# A helical minibinder against an Hpt domain

A histidine sits on a helical face of the target, an Hpt domain-containing protein from Gammaproteobacteria. The same face offers leucines and tyrosines to pack against, bordered by lysines and arginines. All structures and binding effects described here were computed, and none was measured.

Target sequence: MATDNENRIDVVDPLARKLVGKYLDNRRDDVGKLTQAVTEADFETIRVTGHNLYGSGAAYGFEEISGIGAGIERAAESRDVPAIQQLIADLRGLLTRLGVG

Starting binder, 77 residues: SPPVFRPFKGPLRRILEATYDTQVRDARRASPETARKLLLSGFENMARDLPDELTPEQVDKIGKAFRDKADEIVRAQ

Here is the predicted structure of the unmutated complex.
């Protein structure tokens, strides 16, 4: 039996689809926020945004968003700009591939 | 899980409960000041994602659950 989706929101449900769509749209806005925060060297905004991605991704069925968020938080704590930029690119690519909203 | 979440439909209630449980777990591991920041910031971030159909009163009741838990955790220390 297929078990890959047991702990994920069922996107066949219209309400769940709407929630996921809005969630992903807001995460696309977060990519812009992170990008600007890098140019301003605002590592606290980067850290908090990363923490919030980590805290929300799994609840919406996106473990990969949670993983990227944790990485962003850690990289911000060490002020590792190249790592932050790569993780922002990873998030942008993931959101493009998901395309549900 | 806070009783304020019970009236919400299954997918939304599941998201509220999962987010709340995660934030509470992290807050319990943190200092009191950090715990409060985590719960308040976690609610503010989640509120951006809530459906537009929720009334301000409903959103405020959800936020109160996070604030009350933060106060409880701080008092316990």
């Amino acid at each position: 039996m297929a078990t890959d989706n047991e702990n994920r929101i069922d996107v066949v449900d219209p309400l769940a689809r709407k929630l996921v769509g809005k969630y992903l749209d807001n995460r696309r806005d977060d990519v812009g926020k992170l990008t600007q925060a890098v140019t301003e060297a605002d590592f606290e905004t980067i850290r908090v945004t990363g923490h919030n991605l980590y805290g929300s991704g799994a609840a919406y069925g996106f473990e990969e968003i949670s993983g990227i968020g944790a990485g962003i938080e850690r990289a911000a704590e060490s002020r590792d700009v190249p790592a932050i930029q790569q993780l922002i690119a990873d998030l942008r690519g993931l959101l493009t591939r998901l395309g549900v909203g | 899980s806070p009783p304020v979440f019970r009236p919400f439909k299954g997918p939304l209630r599941r998201i509220l409960e999962a987010t709340y449980d995660t934030q509470v777990r992290d807050a319990r591991r943190a200092s009191p000041e950090t715990a409060r920041k985590l719960l308040l910031s976690g609610f503010e971030n989640m509120a951006r994602d809530l459906p537009d159909e929720l009334t301000p009163e409903q959103v405020d009741k959800i936020g109160k659950a996070f604030r009350d838990k933060a106060d409880e955790i701080v008092r316990a220390q």

Each step altered the running best and was compared with it. Residues belong to the binder unless identified as the target's.

## The end of helix 2 and its neighbours

With p.Asp49Thr + p.Glu53Thr applied, predicted binding was greatly reduced. Asp49 had hydrogen-bonded to target Asn26 and formed a salt bridge with target Arg27, while Glu53, in the following loop, paired with target Lys18. Thr49 only packed against target Leu19, Tyr23 and Tyr60, and Thr53 held no contact. Arg48 also lost its bridge to target Asp30. Neutral side chains probably served this basic edge poorly.

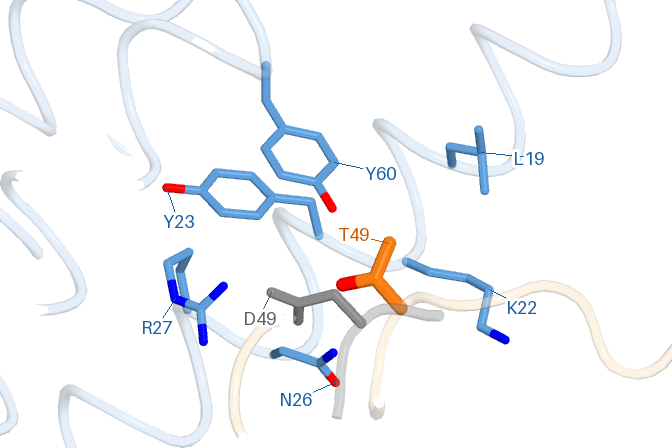
The p.Asp49Thr replacement near target Tyr23, Asn26 and Arg27, with the old side chain gray, the new one orange and target residues blue. In every panel, a dashed line is a polar contact in that particular model; the text follows the consensus of the predictions, so the two can differ.

The modelled interaction suffered in the p.Arg14Asn + p.Arg48Tyr variant. Position 14, in helix 1, made no lasting contact either way. Arg48 had bridged to target Asp30 and hydrogen-bonded through its backbone to target Asn26, whereas tyrosine merely rested on that asparagine. Those bonds may have outweighed the arginine's awkward proximity to target Arg27 and Lys33.

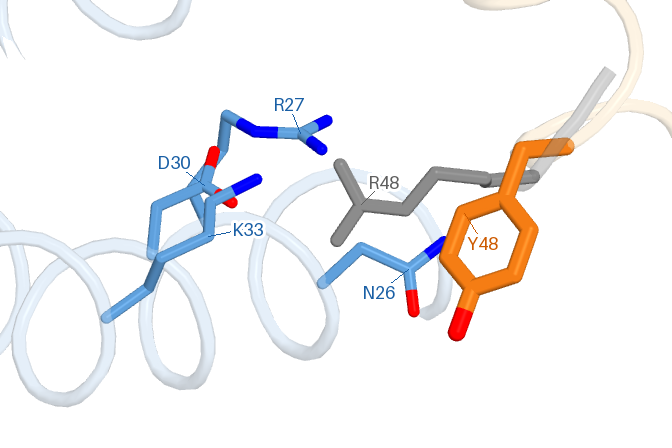
The p.Arg48Tyr replacement with target Asn26, Arg27, Asp30 and Lys33.

## Around target Leu15 and Leu19

In the presence of p.Pro11Leu, computed binding appeared diminished. Pro11, early in helix 1, had lain against target Leu15 and Ala16. Leucine kept the alanine and reached target Leu19, but Leu12 and Ile15 both came off that leucine, and Lys9 left target Leu15. The compact proline presumably let its neighbours sit closer.

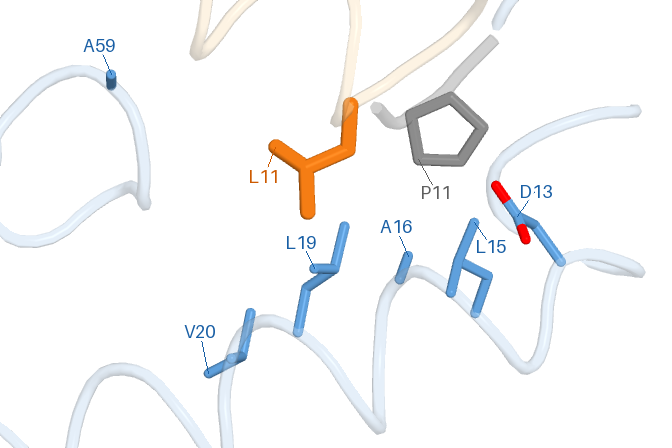
The p.Pro11Leu replacement with target Leu15, Ala16 and Leu19.

For p.Leu50Ala + p.Glu53Lys, the prediction was a far looser binder. Leu50 had hydrogen-bonded through its backbone to target Lys22, while alanine only grazed target Leu19. Lys53 packed on target Leu15 but put a positive charge beside target Lys18, the glutamate's former partner. Asp52 lost its bridge to target Lys22 too. New hydrogen bonds to target His51 and Asn52 evidently could not compensate for the disrupted loop.

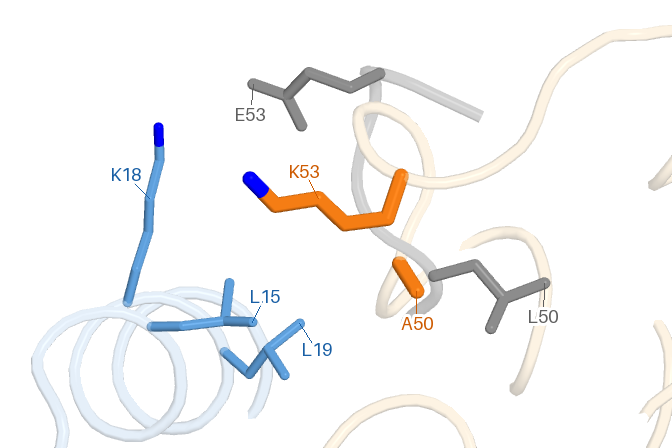
The p.Leu50Ala + p.Glu53Lys replacements with target Leu15, Lys18 and Leu19.

## The histidine patch and helix 1

With p.Thr19Ile + p.Leu38Trp applied, predicted binding was enhanced, and the pair was carried forward. Thr19, in helix 1, had scarcely reached target Ala59; isoleucine packed against both it and target Ser56. In helix 2, tryptophan extended the leucine's contact with target His51 to target Arg47, a good partner for a broad aromatic ring. Ile15 also gained target Ala59, and Thr22 gained target Tyr54. Either replacement, or both, could have supplied the benefit.

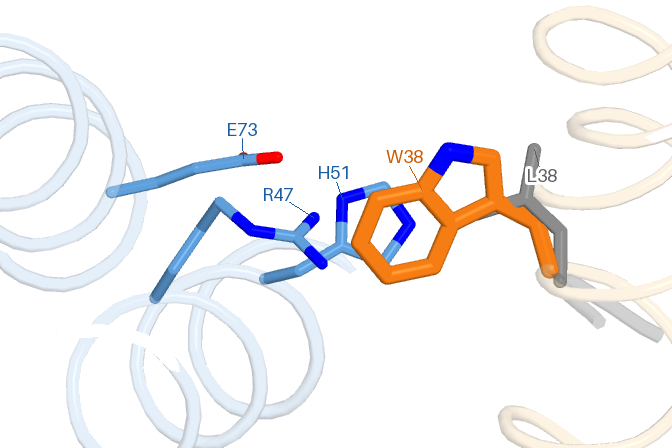
The p.Leu38Trp replacement with target Arg47, His51 and Glu73.

The computed interaction was essentially unaffected by p.Lys9Ser + p.Trp38Tyr, so the running best stood. Lys9, in the opening loop, had no persistent contact by then, and serine only brushed target Leu15. Tyr38 kept target His51 and exchanged packing on target Arg47 for a hydrogen bond to target Glu73, apparently an even trade.

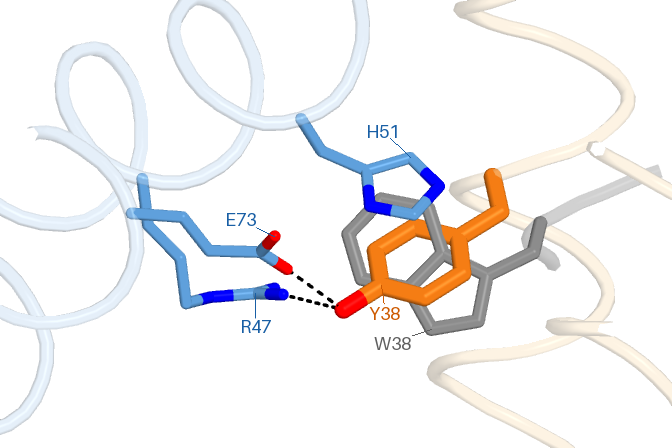
The p.Trp38Tyr replacement with target Arg47, His51 and Glu73.

In the presence of p.Pro11Trp + p.Trp38Ser, modelled binding appeared weaker. Trp11 retained the proline's contacts, added target Leu19 and hydrogen-bonded to target Asp13. However, Ile15 lost target Leu19, as it had with leucine at position 11. Ser38 gave up target Arg47 and hardly met target His51. Crowding at one site and lost coverage at the other were both plausible costs.

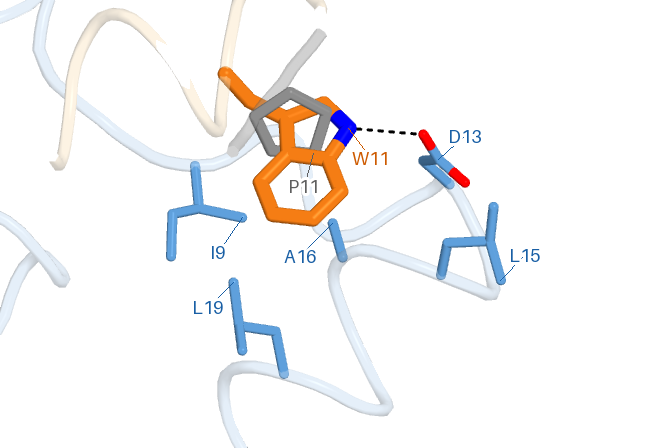
The p.Pro11Trp replacement with target Asp13, Leu15, Ala16 and Leu19.

The p.Leu12Phe variant was predicted to be looser than the running best. Both side chains packed on target Leu19, but with phenylalanine Ile15 lost that contact and Thr22 left target Tyr54. The rigid ring may have nudged helix 1 out of its seat.

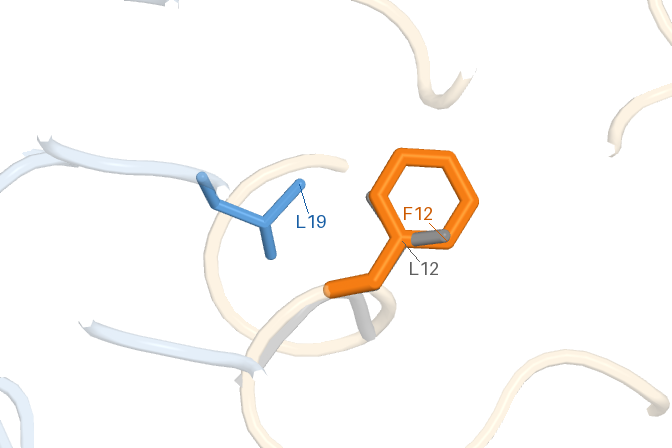
The p.Leu12Phe replacement with target Leu19.

## The charged edge

With p.Arg48Glu + p.Asp49Ser applied, expected binding was reduced. Glu48 kept the backbone bond to target Asn26 and bridged to target Arg27 instead of target Asp30. Ser49 retained target Tyr23 and Asn26 but could not replace the aspartate's salt bridge, and Ile15 slipped off target Ala59. Moving the acid by one position relieved like-charge crowding, yet seemingly did not make up for the original pairings.

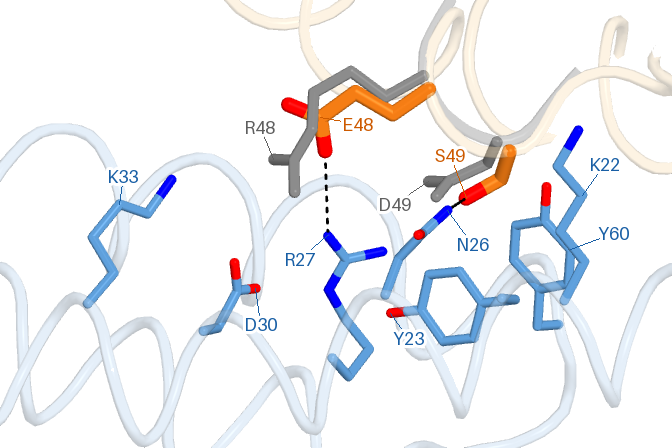
The p.Arg48Glu + p.Asp49Ser replacements with target Tyr23, Asn26, Arg27 and Asp30.

## Along helix 1

The predicted interaction suffered with p.Arg14Ser + p.Ile15Leu. Position 14 again held no contact. Ile15 had spanned target Leu19, Ala59 and Tyr60; leucine missed target Leu19, and Thr22 lost target Tyr54. Isoleucine's branching probably fitted better, although both variants lacking Arg14 fared worse, so an indirect role for it remained possible.

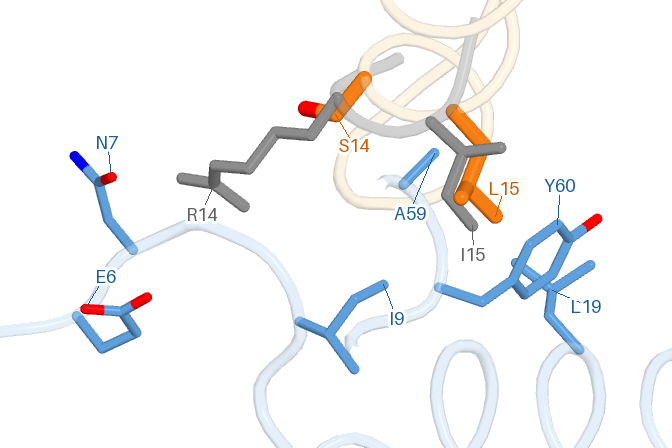
The p.Arg14Ser + p.Ile15Leu replacements with target Ile9, Leu19, Ala59 and Tyr60.

In the presence of p.Leu16Met + p.Arg75Ala, computed binding appeared enhanced, and both replacements were kept. Neither position 16 in helix 1 nor position 75 in helix 3 had a steady target contact, before or after. The contacts did not explain this gain.

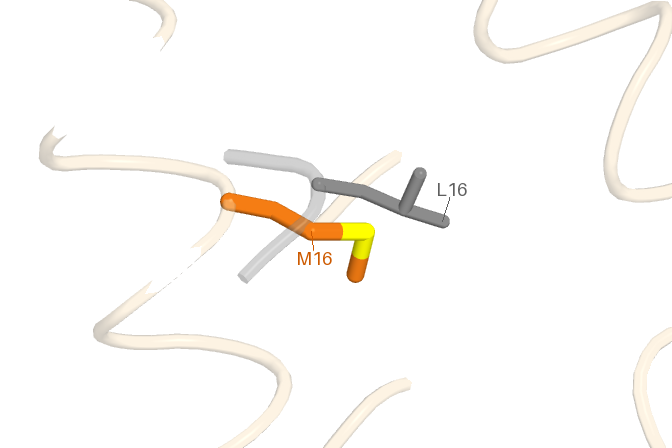
The p.Leu16Met replacement, with no target residue near enough to draw.

For p.Leu12Met + p.Asp26Ile, the prediction was a much looser binder. Methionine packed on target Leu19 as leucine had. Further along helix 1, Asp26 had come to rest against target His51, and isoleucine added target Tyr54, while Thr22 shifted from that tyrosine to target Gly55. The branched side chain may have displaced the helix, but the methionine could also have contributed.

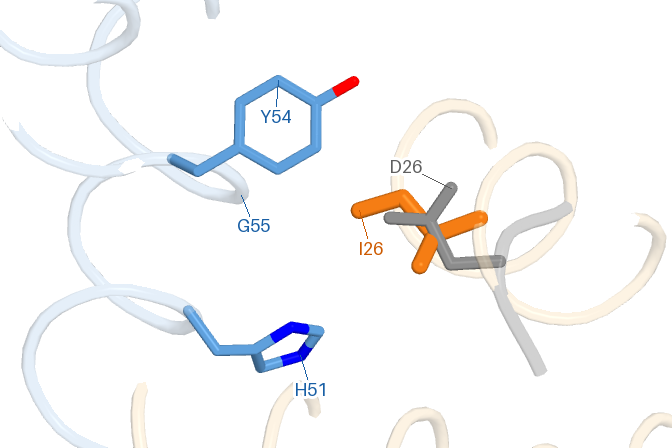
The p.Asp26Ile replacement with target His51, Tyr54 and Gly55.

## The loop after helix 2 and the histidine's flank

With p.Leu50Gln applied, modelled binding was reduced. In place of the backbone bond to target Lys22, glutamine packed on target Leu19 and Lys22 and hydrogen-bonded to target Tyr60 and the backbone of target Leu19. Meanwhile Arg48 lost its bonds to target Asn26 and Asp30. The richer local contacts seemed to come at the expense of the end of helix 2.

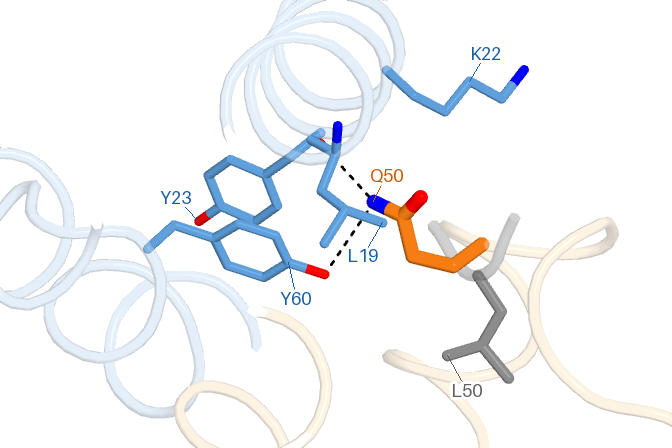
The p.Leu50Gln replacement with target Leu19, Lys22, Tyr23 and Tyr60.

The predicted interaction benefited from p.Asp26Ser, which joined the running best. Aspartate had packed on target His51, whereas serine only skimmed it and target Tyr54. No new bond accounted for the gain. A small, neutral side chain may have avoided both crowding and the cost of partly burying a charge.

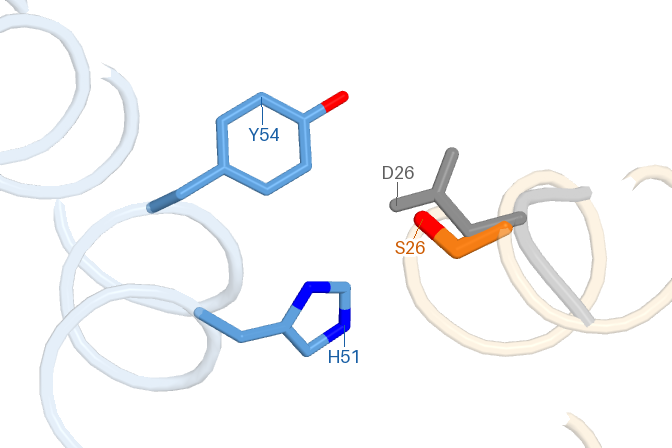
The p.Asp26Ser replacement with target His51 and Tyr54.

In the presence of p.Asn45Thr + p.Leu50Gln, computed binding appeared diminished. In helix 2, Thr45 hydrogen-bonded to target Asn52, where asparagine had packed, but Gln23 lost its own bond to that residue. Gln50 repeated its earlier contacts, and Arg48 again lost its backbone bond to target Asn26. The threonine did not rescue the glutamine.

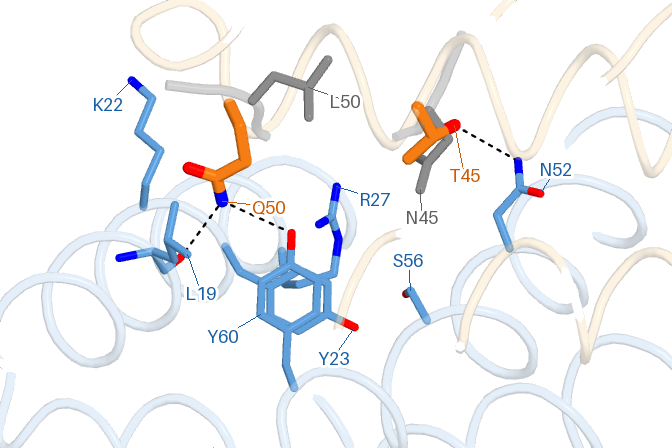
The p.Asn45Thr + p.Leu50Gln replacements with target Leu19, Lys22, Asn52 and Tyr60.

## Around target Tyr23 and Leu19

The p.Asp49Phe variant was predicted to be far looser than the running best. Aspartate had engaged target Tyr23, Asn26 and Arg27. With phenylalanine the model found no reliable binding arrangement, so its contacts could not be interpreted. A ring can supply neither the salt bridge nor the side-chain hydrogen bond, a likely reason for the drop.

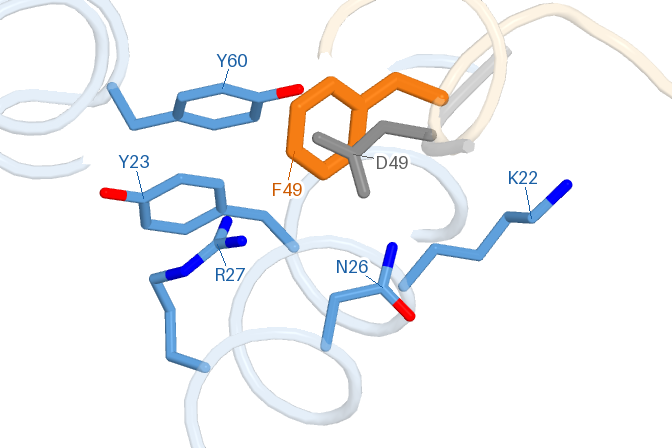
The p.Asp49Phe replacement with target Tyr23, Asn26 and Arg27.

With p.Leu12Tyr applied, expected binding was reduced. Tyrosine kept the leucine's contact with target Leu19 and added target Leu15, so lost contacts offered no explanation. Together with the phenylalanine result, this suggested that an aromatic ring fitted poorly here.

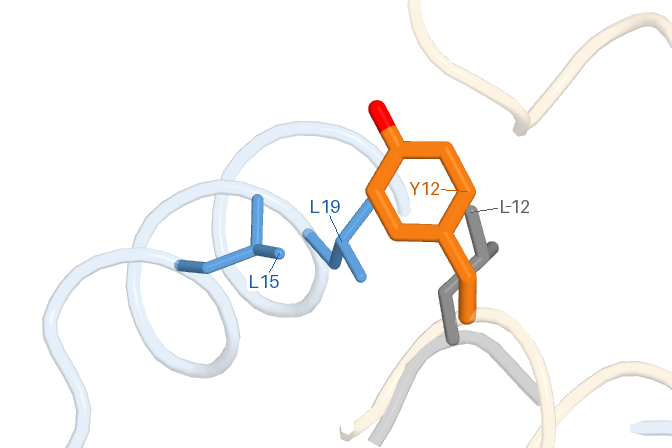
The p.Leu12Tyr replacement with target Leu15 and Leu19.

## What the target wants from a binder

The best design carried p.Leu16Met + p.Thr19Ile + p.Asp26Ser + p.Leu38Trp + p.Arg75Ala. It was predicted to bind far better than the start, with a confidently modelled interface.

Final binder: SPPVFRPFKGPLRRIMEAIYDTQVRSARRASPETARKWLLSGFENMARDLPDELTPEQVDKIGKAFRDKADEIVAAQ

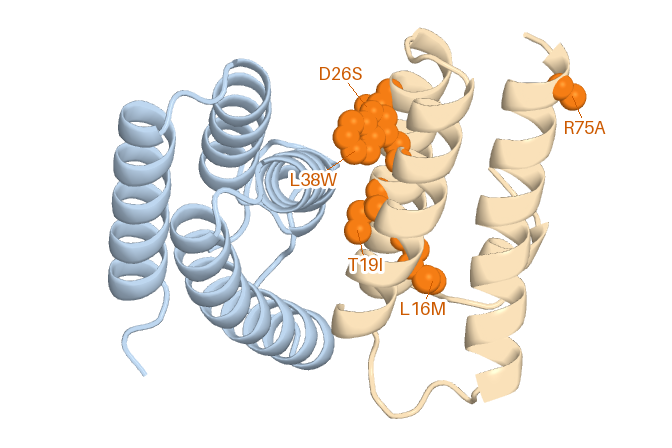
The final complex, with the target pale blue, the binder pale orange and side chains that differ from the start as orange spheres.

The predictions favored closely fitted nonpolar side chains along helix 1: Pro11, Leu12 and Ile15 around target Leu19, and Ile19 against target Ser56 and Ala59. Beside target His51 they favored a small, neutral residue at 26 and an aromatic at 38, where tryptophan and tyrosine appeared comparable. Gln23, Ser41 and Asn45 gave target Asn52 polar partners, and Lys37 paired with target Glu44, though none was tested alone.

At the charged edge, the predictions favored Asp49, Asp52 and Glu53 opposite target Arg27, Lys22 and Lys18, respectively, with Arg48 facing target Asp30 and Leu50 keeping its backbone bond. They argued against extra bulk at 11, rings at 12, glutamine at 50 and removing the acids at 49 or 53. Added contacts were a poor bargain when neighbouring residues lost theirs.